# Interface replacements in a minibinder against a Hyphomicrobium universal stress protein

The starting design is a 94-residue helical minibinder that lies against a universal stress protein from Hyphomicrobium, mainly through its third and fourth helices. All structures and binding outcomes here come from computation rather than measurement.

Target, possibly a single domain: MKRMLVVVDGSVQANLALDQALEIAQALPSSEVLLLNITPAPSPWQMLRPVPRALREISERVMTLALQRAKSAGVKAEARVEPGETAEVTTRIAHEERCDHIFLPEQESTPVARALLTLAGLSAHTAASRVISLSDVPVTVIARERVRERA

Starting binder: MSAKELAKEIMKKYGLEDKLNPEAEKSDSDEDYIQSQFEALYFFAKALREMKKKASEEQKKLIKELIEDLKQDVKTLDWLRRQLKALKAAEESQ

The predicted pose of the binder on its target:
């Protein structure tokens, strides 16, 4: 039985990652997909208050779209919404749920976010690079340039 | 003095208290809200950089704590921008 973890955030890259996992699942009997959306962990003193819409509600709407996509593909899927740091949560959930494979989008911080981190003396590492370094299962990353080539 | 108390002093000194309080939201759109929050965080980060230049070793520890919190706030705001953009695109495509 194959159990594939797909990190979902509604982006084009995440949709492509999900479609790739679903294609594999359609070819393999008794396979299933675990959909994971990761909400950011709160800061220690929360200088930024939550947006009026709850982060959980936003995550649930994104996950509803992903579940509909899996249902349309005829693939058994479950959804998880977890708070935390992307790479840590992804690898922990993959282990806990006995997933055989991780699919995730490659994302860049926005230019303004990168500028802020640079001003503060921090680097902007991608979650994908950290997942690859921490994972003990295969990791498929949908890169932005590969998405453009497929259009 | 704690990192939290230092953060409050910086926000007060630079007039950021209302800009970093979303319950007083007067923004016309989610995009305007997110932009205003990035701008406020930018000024906060700039203040930290200036303070670090002349900070004692004790003050540098507090500044490091604030930098980690700033990092989390930036990630949260960036994450939110991505989700809202994705939801808007999905709604427009039906």
């Amino acid at each position: 039985m194959k159990r594939m973890l797909v990190v979902v955030d509604g982006s084009v890259q995440a949709n492509l990652a999900l479609d790739q996992a679903l294609e594999i699942a359609q070819a393999l009997p008794s396979s299933e997909v675990l959909l994971l959306n990761i909400t950011p962990a709160p800061s220690p003193w929360q200088m930024l208050r939550p947006v009026p819409r709850a982060l959980r509600e936003i995550s649930e709407r994104v996950m509803t779209l992903a579940l509909q996509r899996a249902k349309s593909a005829g693939v058994k899927a479950e959804a998880r919404v977890e708070p935390g740091e992307t790479a840590e949560v992804t690898t922990r959930i993959a282990h806990e749920e006995r997933c055989d494979h991780i699919f995730l989008p490659e994302q860049e911080s926005t230019p303004v976010a990168r500028a802020l981190l640079t001003l503060a003396g921090l680097s902007a590492h991608t979650a994908a690079s950290r997942v690859i370094s921490l994972s003990d299962v295969p990791v498929t990353v949908i890169a932005r340039e590969r998405v453009r080539e497929r259009a | 003095m704690s990192a939290k108390e230092l953060a409050k002093e910086i926000m007060k000194k630079y007039g950021l208290e209302d800009k970093l309080n979303p319950e007083a939201e007067k923004s016309d759109s989610d995009e305007d809200y997110i932009q205003s929050q990035f701008e406020a965080l930018y000024f906060f980060a700039k203040a930290l950089r200036e303070m670090k230049k002349k900070a004692s070793e004790e003050q540098k520890k507090l500044i490091k704590e604030l930098i980690e919190d700033l990092k989390q706030d930036v990630k949260t705001l960036d994450w939110l921008r991505r989700q809202l953009k994705a939801l808007k695109a999905a709604e427009e495509s039906q």

Binder F38, Y42 and V74 meet a greasy target helix carrying V112, A113, L116 and L119. Helix 4 also follows the target loop from P40 to L48, with binder W79 against target P40 and L55, and ends near a salt bridge between binder E91 and target R61. Each variant is compared with its parent, the best design so far.

## A45F + D69N + L70Y

Predicted binding for this variant is stronger than for the parent. Binder A45 reaches only target L119, whereas F45 also covers L116 and A120. Binder Y70 settles against target M47, which leucine only grazed, while N69 keeps target W45 but loses M47 and the hydrogen bond to S43. Extra hydrophobic burial is plausible, though no replacement is isolated. All three carry forward.

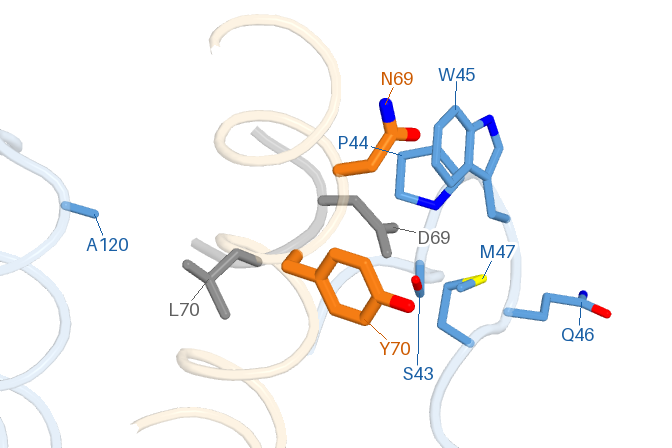
D69N and L70Y near target S43, W45, M47 and A120, with old side chains gray, new ones orange and target residues blue. Here and below, any dashes link polar atoms that lie close in one sampled model; the text counts only contacts that most of the models share.

## Q83H

If Q83H is tested, it should come out ahead of the parent. In helix 4, histidine keeps glutamine's contacts with target D9 and I58 and adds a hydrogen bond to target N37. Its compact polar ring probably suits this partly polar spot. H83 is kept.

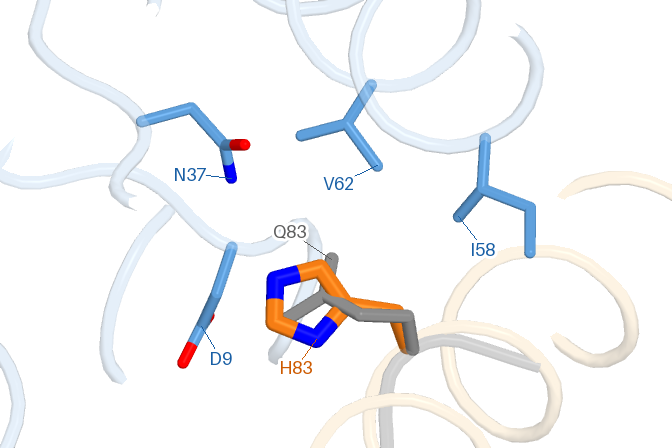
Q83H with target D9, N37, I58 and V62.

## A86G

With A86G applied, predicted binding is maintained. The alanine methyl in helix 4 rests on target G10, and glycine leaves only a faint contact. That methyl apparently contributes little, and the parent stays.

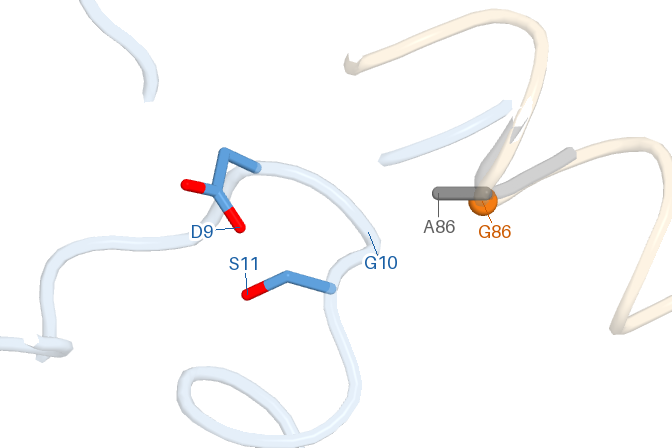
A86G beside target D9, G10 and S11.

## L41A + Y42F + N69H

Should these be adopted, the target is expected to be held about equally tightly. Binder position 41 only brushes target L48 and L116 either way. F42 keeps tyrosine's contacts with target L116 and L119, suggesting the hydroxyl is dispensable, and H69 lies against target W45 as asparagine does. None is carried forward.

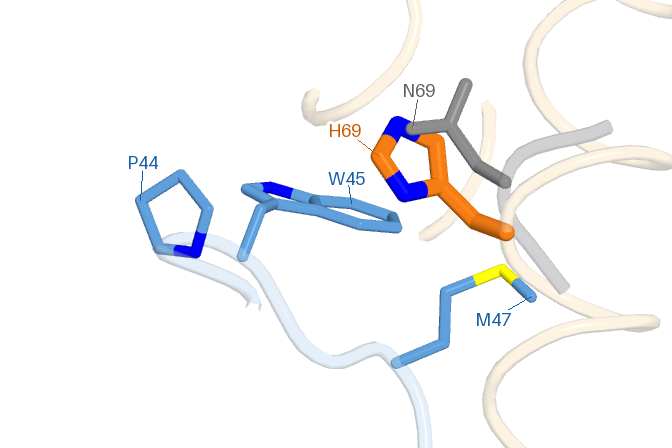
N69H with target P44, W45 and M47.

## K19E + Y33D + L77P

This variant is predicted to bind far less strongly than the parent, and no reliable complex emerges. In the parent, binder K19 has no lasting target contact, Y33 skims target L48, R49 and V51, and L77 rests against target L48. Proline inside helix 4 is an obvious suspect because it interrupts backbone hydrogen bonding, but the other replacements may contribute. The parent stays.

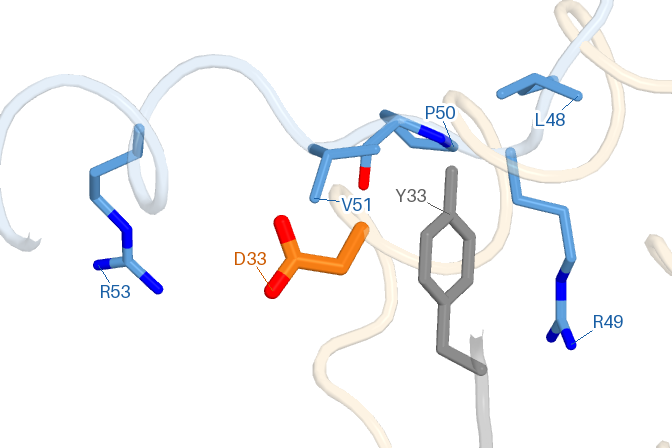
Y33D, laid onto the parent's pose, near target L48, R49, P50, V51 and R53.

## F38V + I67F + W79R

Modelled binding is far weaker than for the parent, with no trustworthy placement on the target. Binder F38 normally covers target V112, A113 and L116, and I67 meets target L122. Binder W79 hydrogen-bonds to the target I38 backbone and lies across T39, P40, L55 and I58. Shrinking one aromatic and swapping another for a charge probably undermines both patches, though the blame cannot be divided. All three are dropped.

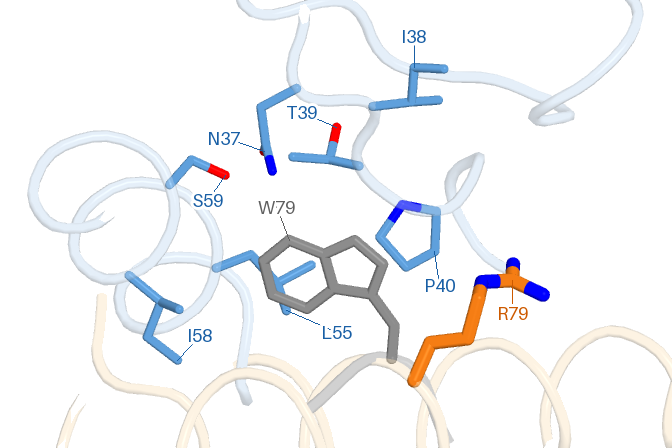
W79R, laid onto the parent's pose, among target I38, T39, P40, L55 and I58.

## F45A + Y70L + D73L

If tested, this variant should come out behind the parent. Binder A45 only grazes target L116 and L119, L70 loses target M47, and L73 loses target L48. The binder shifts, and its D78 gives up a hydrogen bond to the target T110 backbone while gaining one to S109. The combined loss of contact may explain the drop. The parent stays.

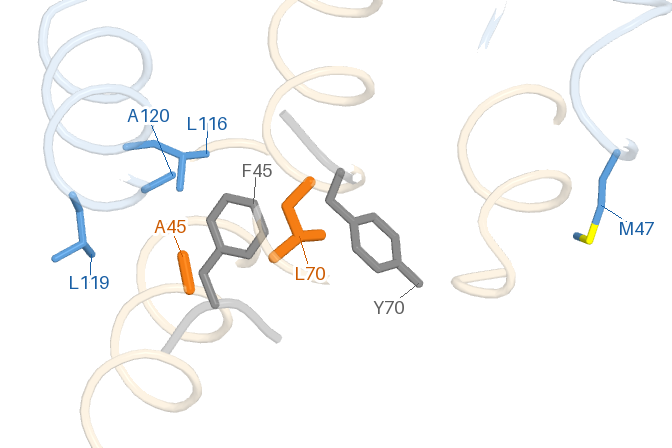
F45A and Y70L with target M47, L116, L119 and A120.

## F44L + D73L + H83N

With these applied, predicted binding is greatly reduced, and the complex cannot be placed with confidence. In the parent, binder F44 makes no persistent target contact, D73 touches target L48, and H83 hydrogen-bonds to target N37. The shorter asparagine may miss that bond, but D73L also appears in the previous weaker variant, so the cause is unresolved. None is kept.

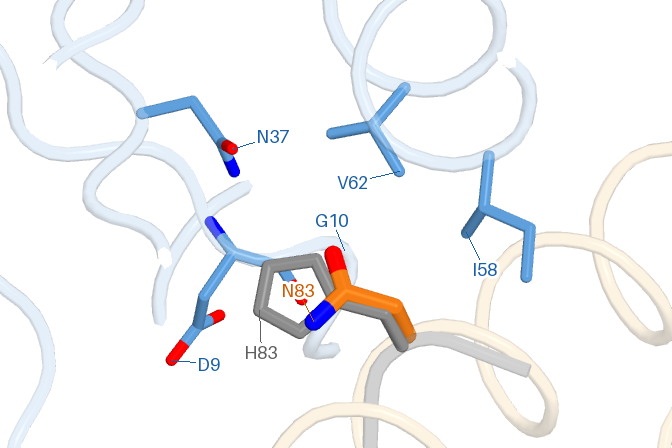
H83N near target D9, G10, N37, I58 and V62.

## D73Y

Should D73Y be adopted, the modelled hold on the target is about as tight. Tyrosine touches target L48 just as aspartate does, while contact with target L116 passes from binder V74 to L41. This helix 4 position apparently does not need a negative charge. The parent stays.

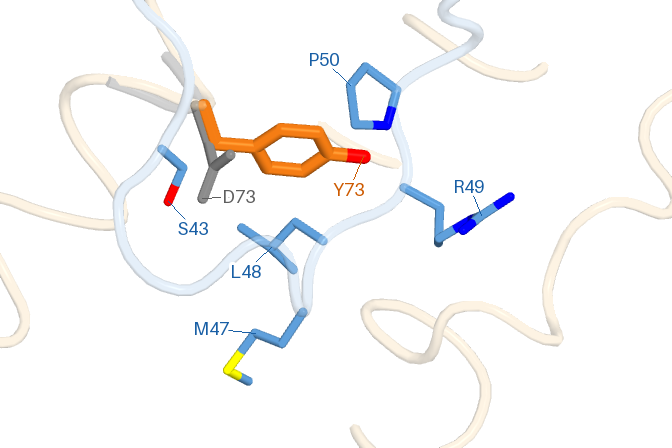
D73Y beside target S43, M47, L48, R49 and P50.

## L20A

The L20A variant is predicted to bind about as strongly as the parent. Leucine in helix 2 only skims target M47 and L48, and alanine still sits against L48. The leucine seems to add little, and the replacement is not kept.

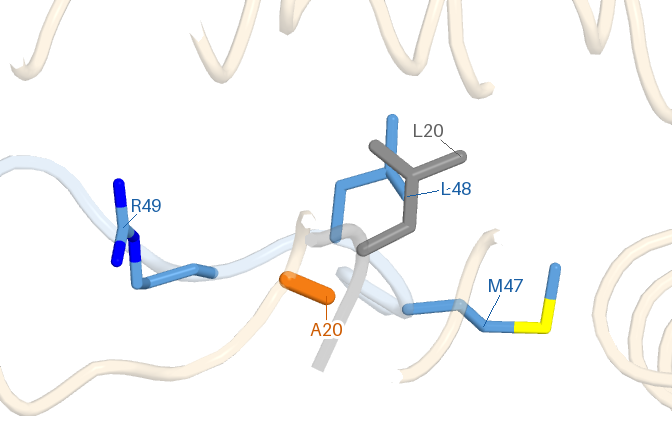
L20A with target M47, L48 and R49.

## E25K + F45E + L66I

Computed binding is stronger than for the parent. Binder K25 now brushes target R49 and P50, I66 keeps leucine's contact with target W45, and E45 retains only L116 of phenylalanine's target partners. Elsewhere, the backbones of binder D18 and N21 gain hydrogen bonds to target R49 and the M47 backbone, respectively.

Closer engagement of that loop may outweigh the lost hydrophobic contact. No replacement earns individual credit, but an aromatic at binder position 45 is evidently optional. All three carry forward.

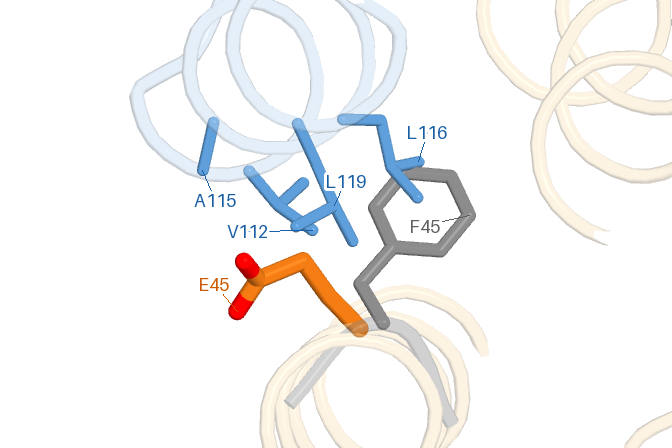
F45E, with the old binder laid onto the new pose, near target V112, A115, L116 and L119.

## K85L

If K85L is tested, it should come out level with the parent. Neither side chain at this helix 4 position engages the target consistently, so the added hydrophobicity probably has nothing to cover. The parent stays.

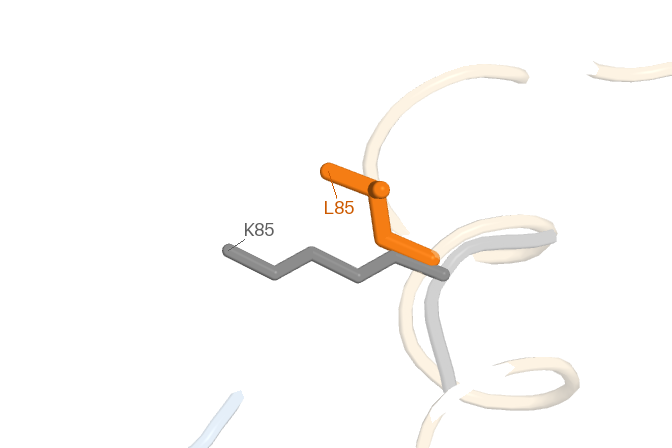
K85L, with no target residue close enough to draw.

## L20F

With L20F applied, predicted binding is enhanced. Phenylalanine sits firmly against target M47 and L48, which leucine only skims. Binder P22 gains target P50 and binder S36 hydrogen-bonds to target R49, although the new backbone bonds from binder D18 and N21 disappear. Since alanine makes little difference here, the gain probably needs a side chain broad enough to cover both residues. F20 is kept.

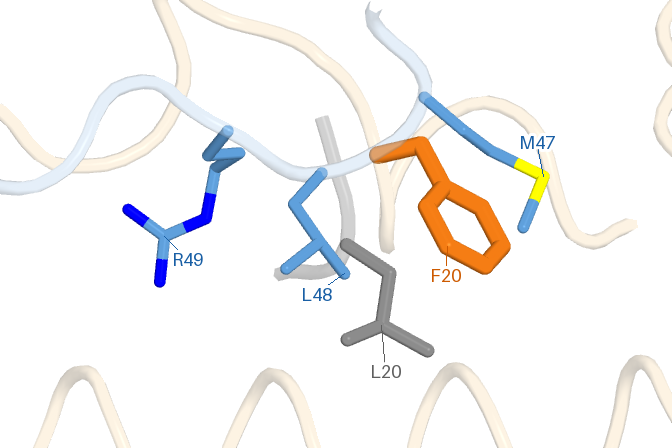
L20F with target M47, L48 and R49.

## N21Q + N69H + H83Y

Should these be adopted, the target is expected to be held far more weakly. Binder Q21 grazes target R49 as before, and H69 hydrogen-bonds to target S43 and W45 in place of the W45 backbone. Y83 keeps the bond to target N37 and adds contact with I58 and V62.

These local contacts do not explain so large a drop. Farther away, binder F20 loses target L48 and binder D30 loses its salt bridge to target R53, which may contribute. The parent stays.

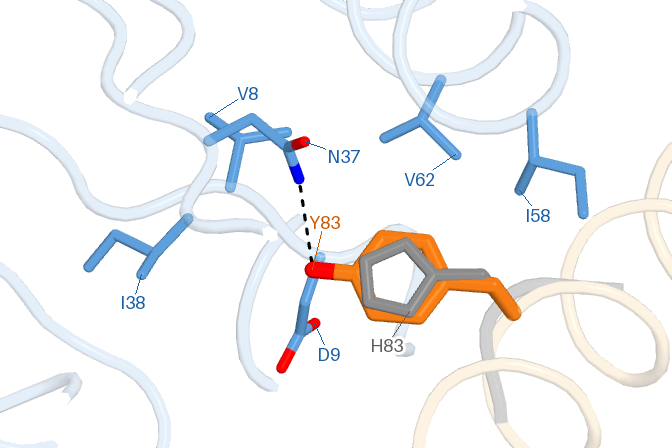
H83Y among target V8, D9, N37, I38, I58 and V62.

## N21Y

The N21Y variant is predicted to bind about as strongly as the parent. Either residue in this binder loop only brushes target R49, so the ring apparently finds no useful surface, and binder P22 loses target P50. N21 stays.

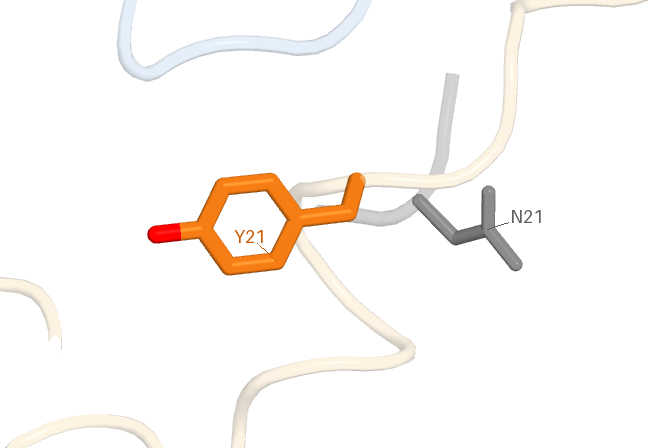
N21Y, with no target residue near enough to show.

## The final design and what the target favors

The best design carries L20F + E25K + A45E + L66I + D69N + L70Y + Q83H. It is predicted to bind far better than the start, with a confidently modelled interface.

Final binder: MSAKELAKEIMKKYGLEDKFNPEAKKSDSDEDYIQSQFEALYFFEKALREMKKKASEEQKKLIKEIIENYKQDVKTLDWLRRHLKALKAAEESQ

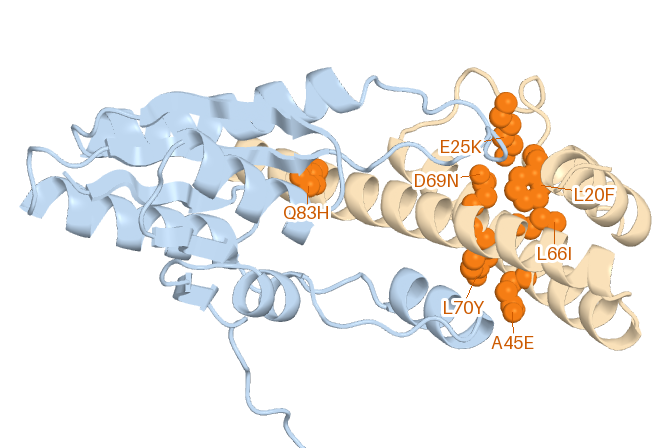
The final complex, with the target pale blue, the binder pale orange and side chains differing from the start as orange spheres.

The predictions favor hydrophobic cover on the target's V112 to A120 helix, supplied by binder F38, Y42, Y70 and V74. Along target P40 to L48, they favor binder W79 against P40, and F20 and L77 against L48. Polar groups complete the interface: binder H83 bonds to target N37, D78 to target T110, and D30 and E91 pair with target R53 and R61.

The clearest single lessons are a broad aromatic at binder position 20 and histidine at 83. Enlarging peripheral position 21 or making 85 hydrophobic brings no predicted gain. Proline within helix 4, loss of the F38 and W79 aromatics, leucine at 73, and asparagine or tyrosine at 83 are best avoided, although each was tried only alongside other replacements.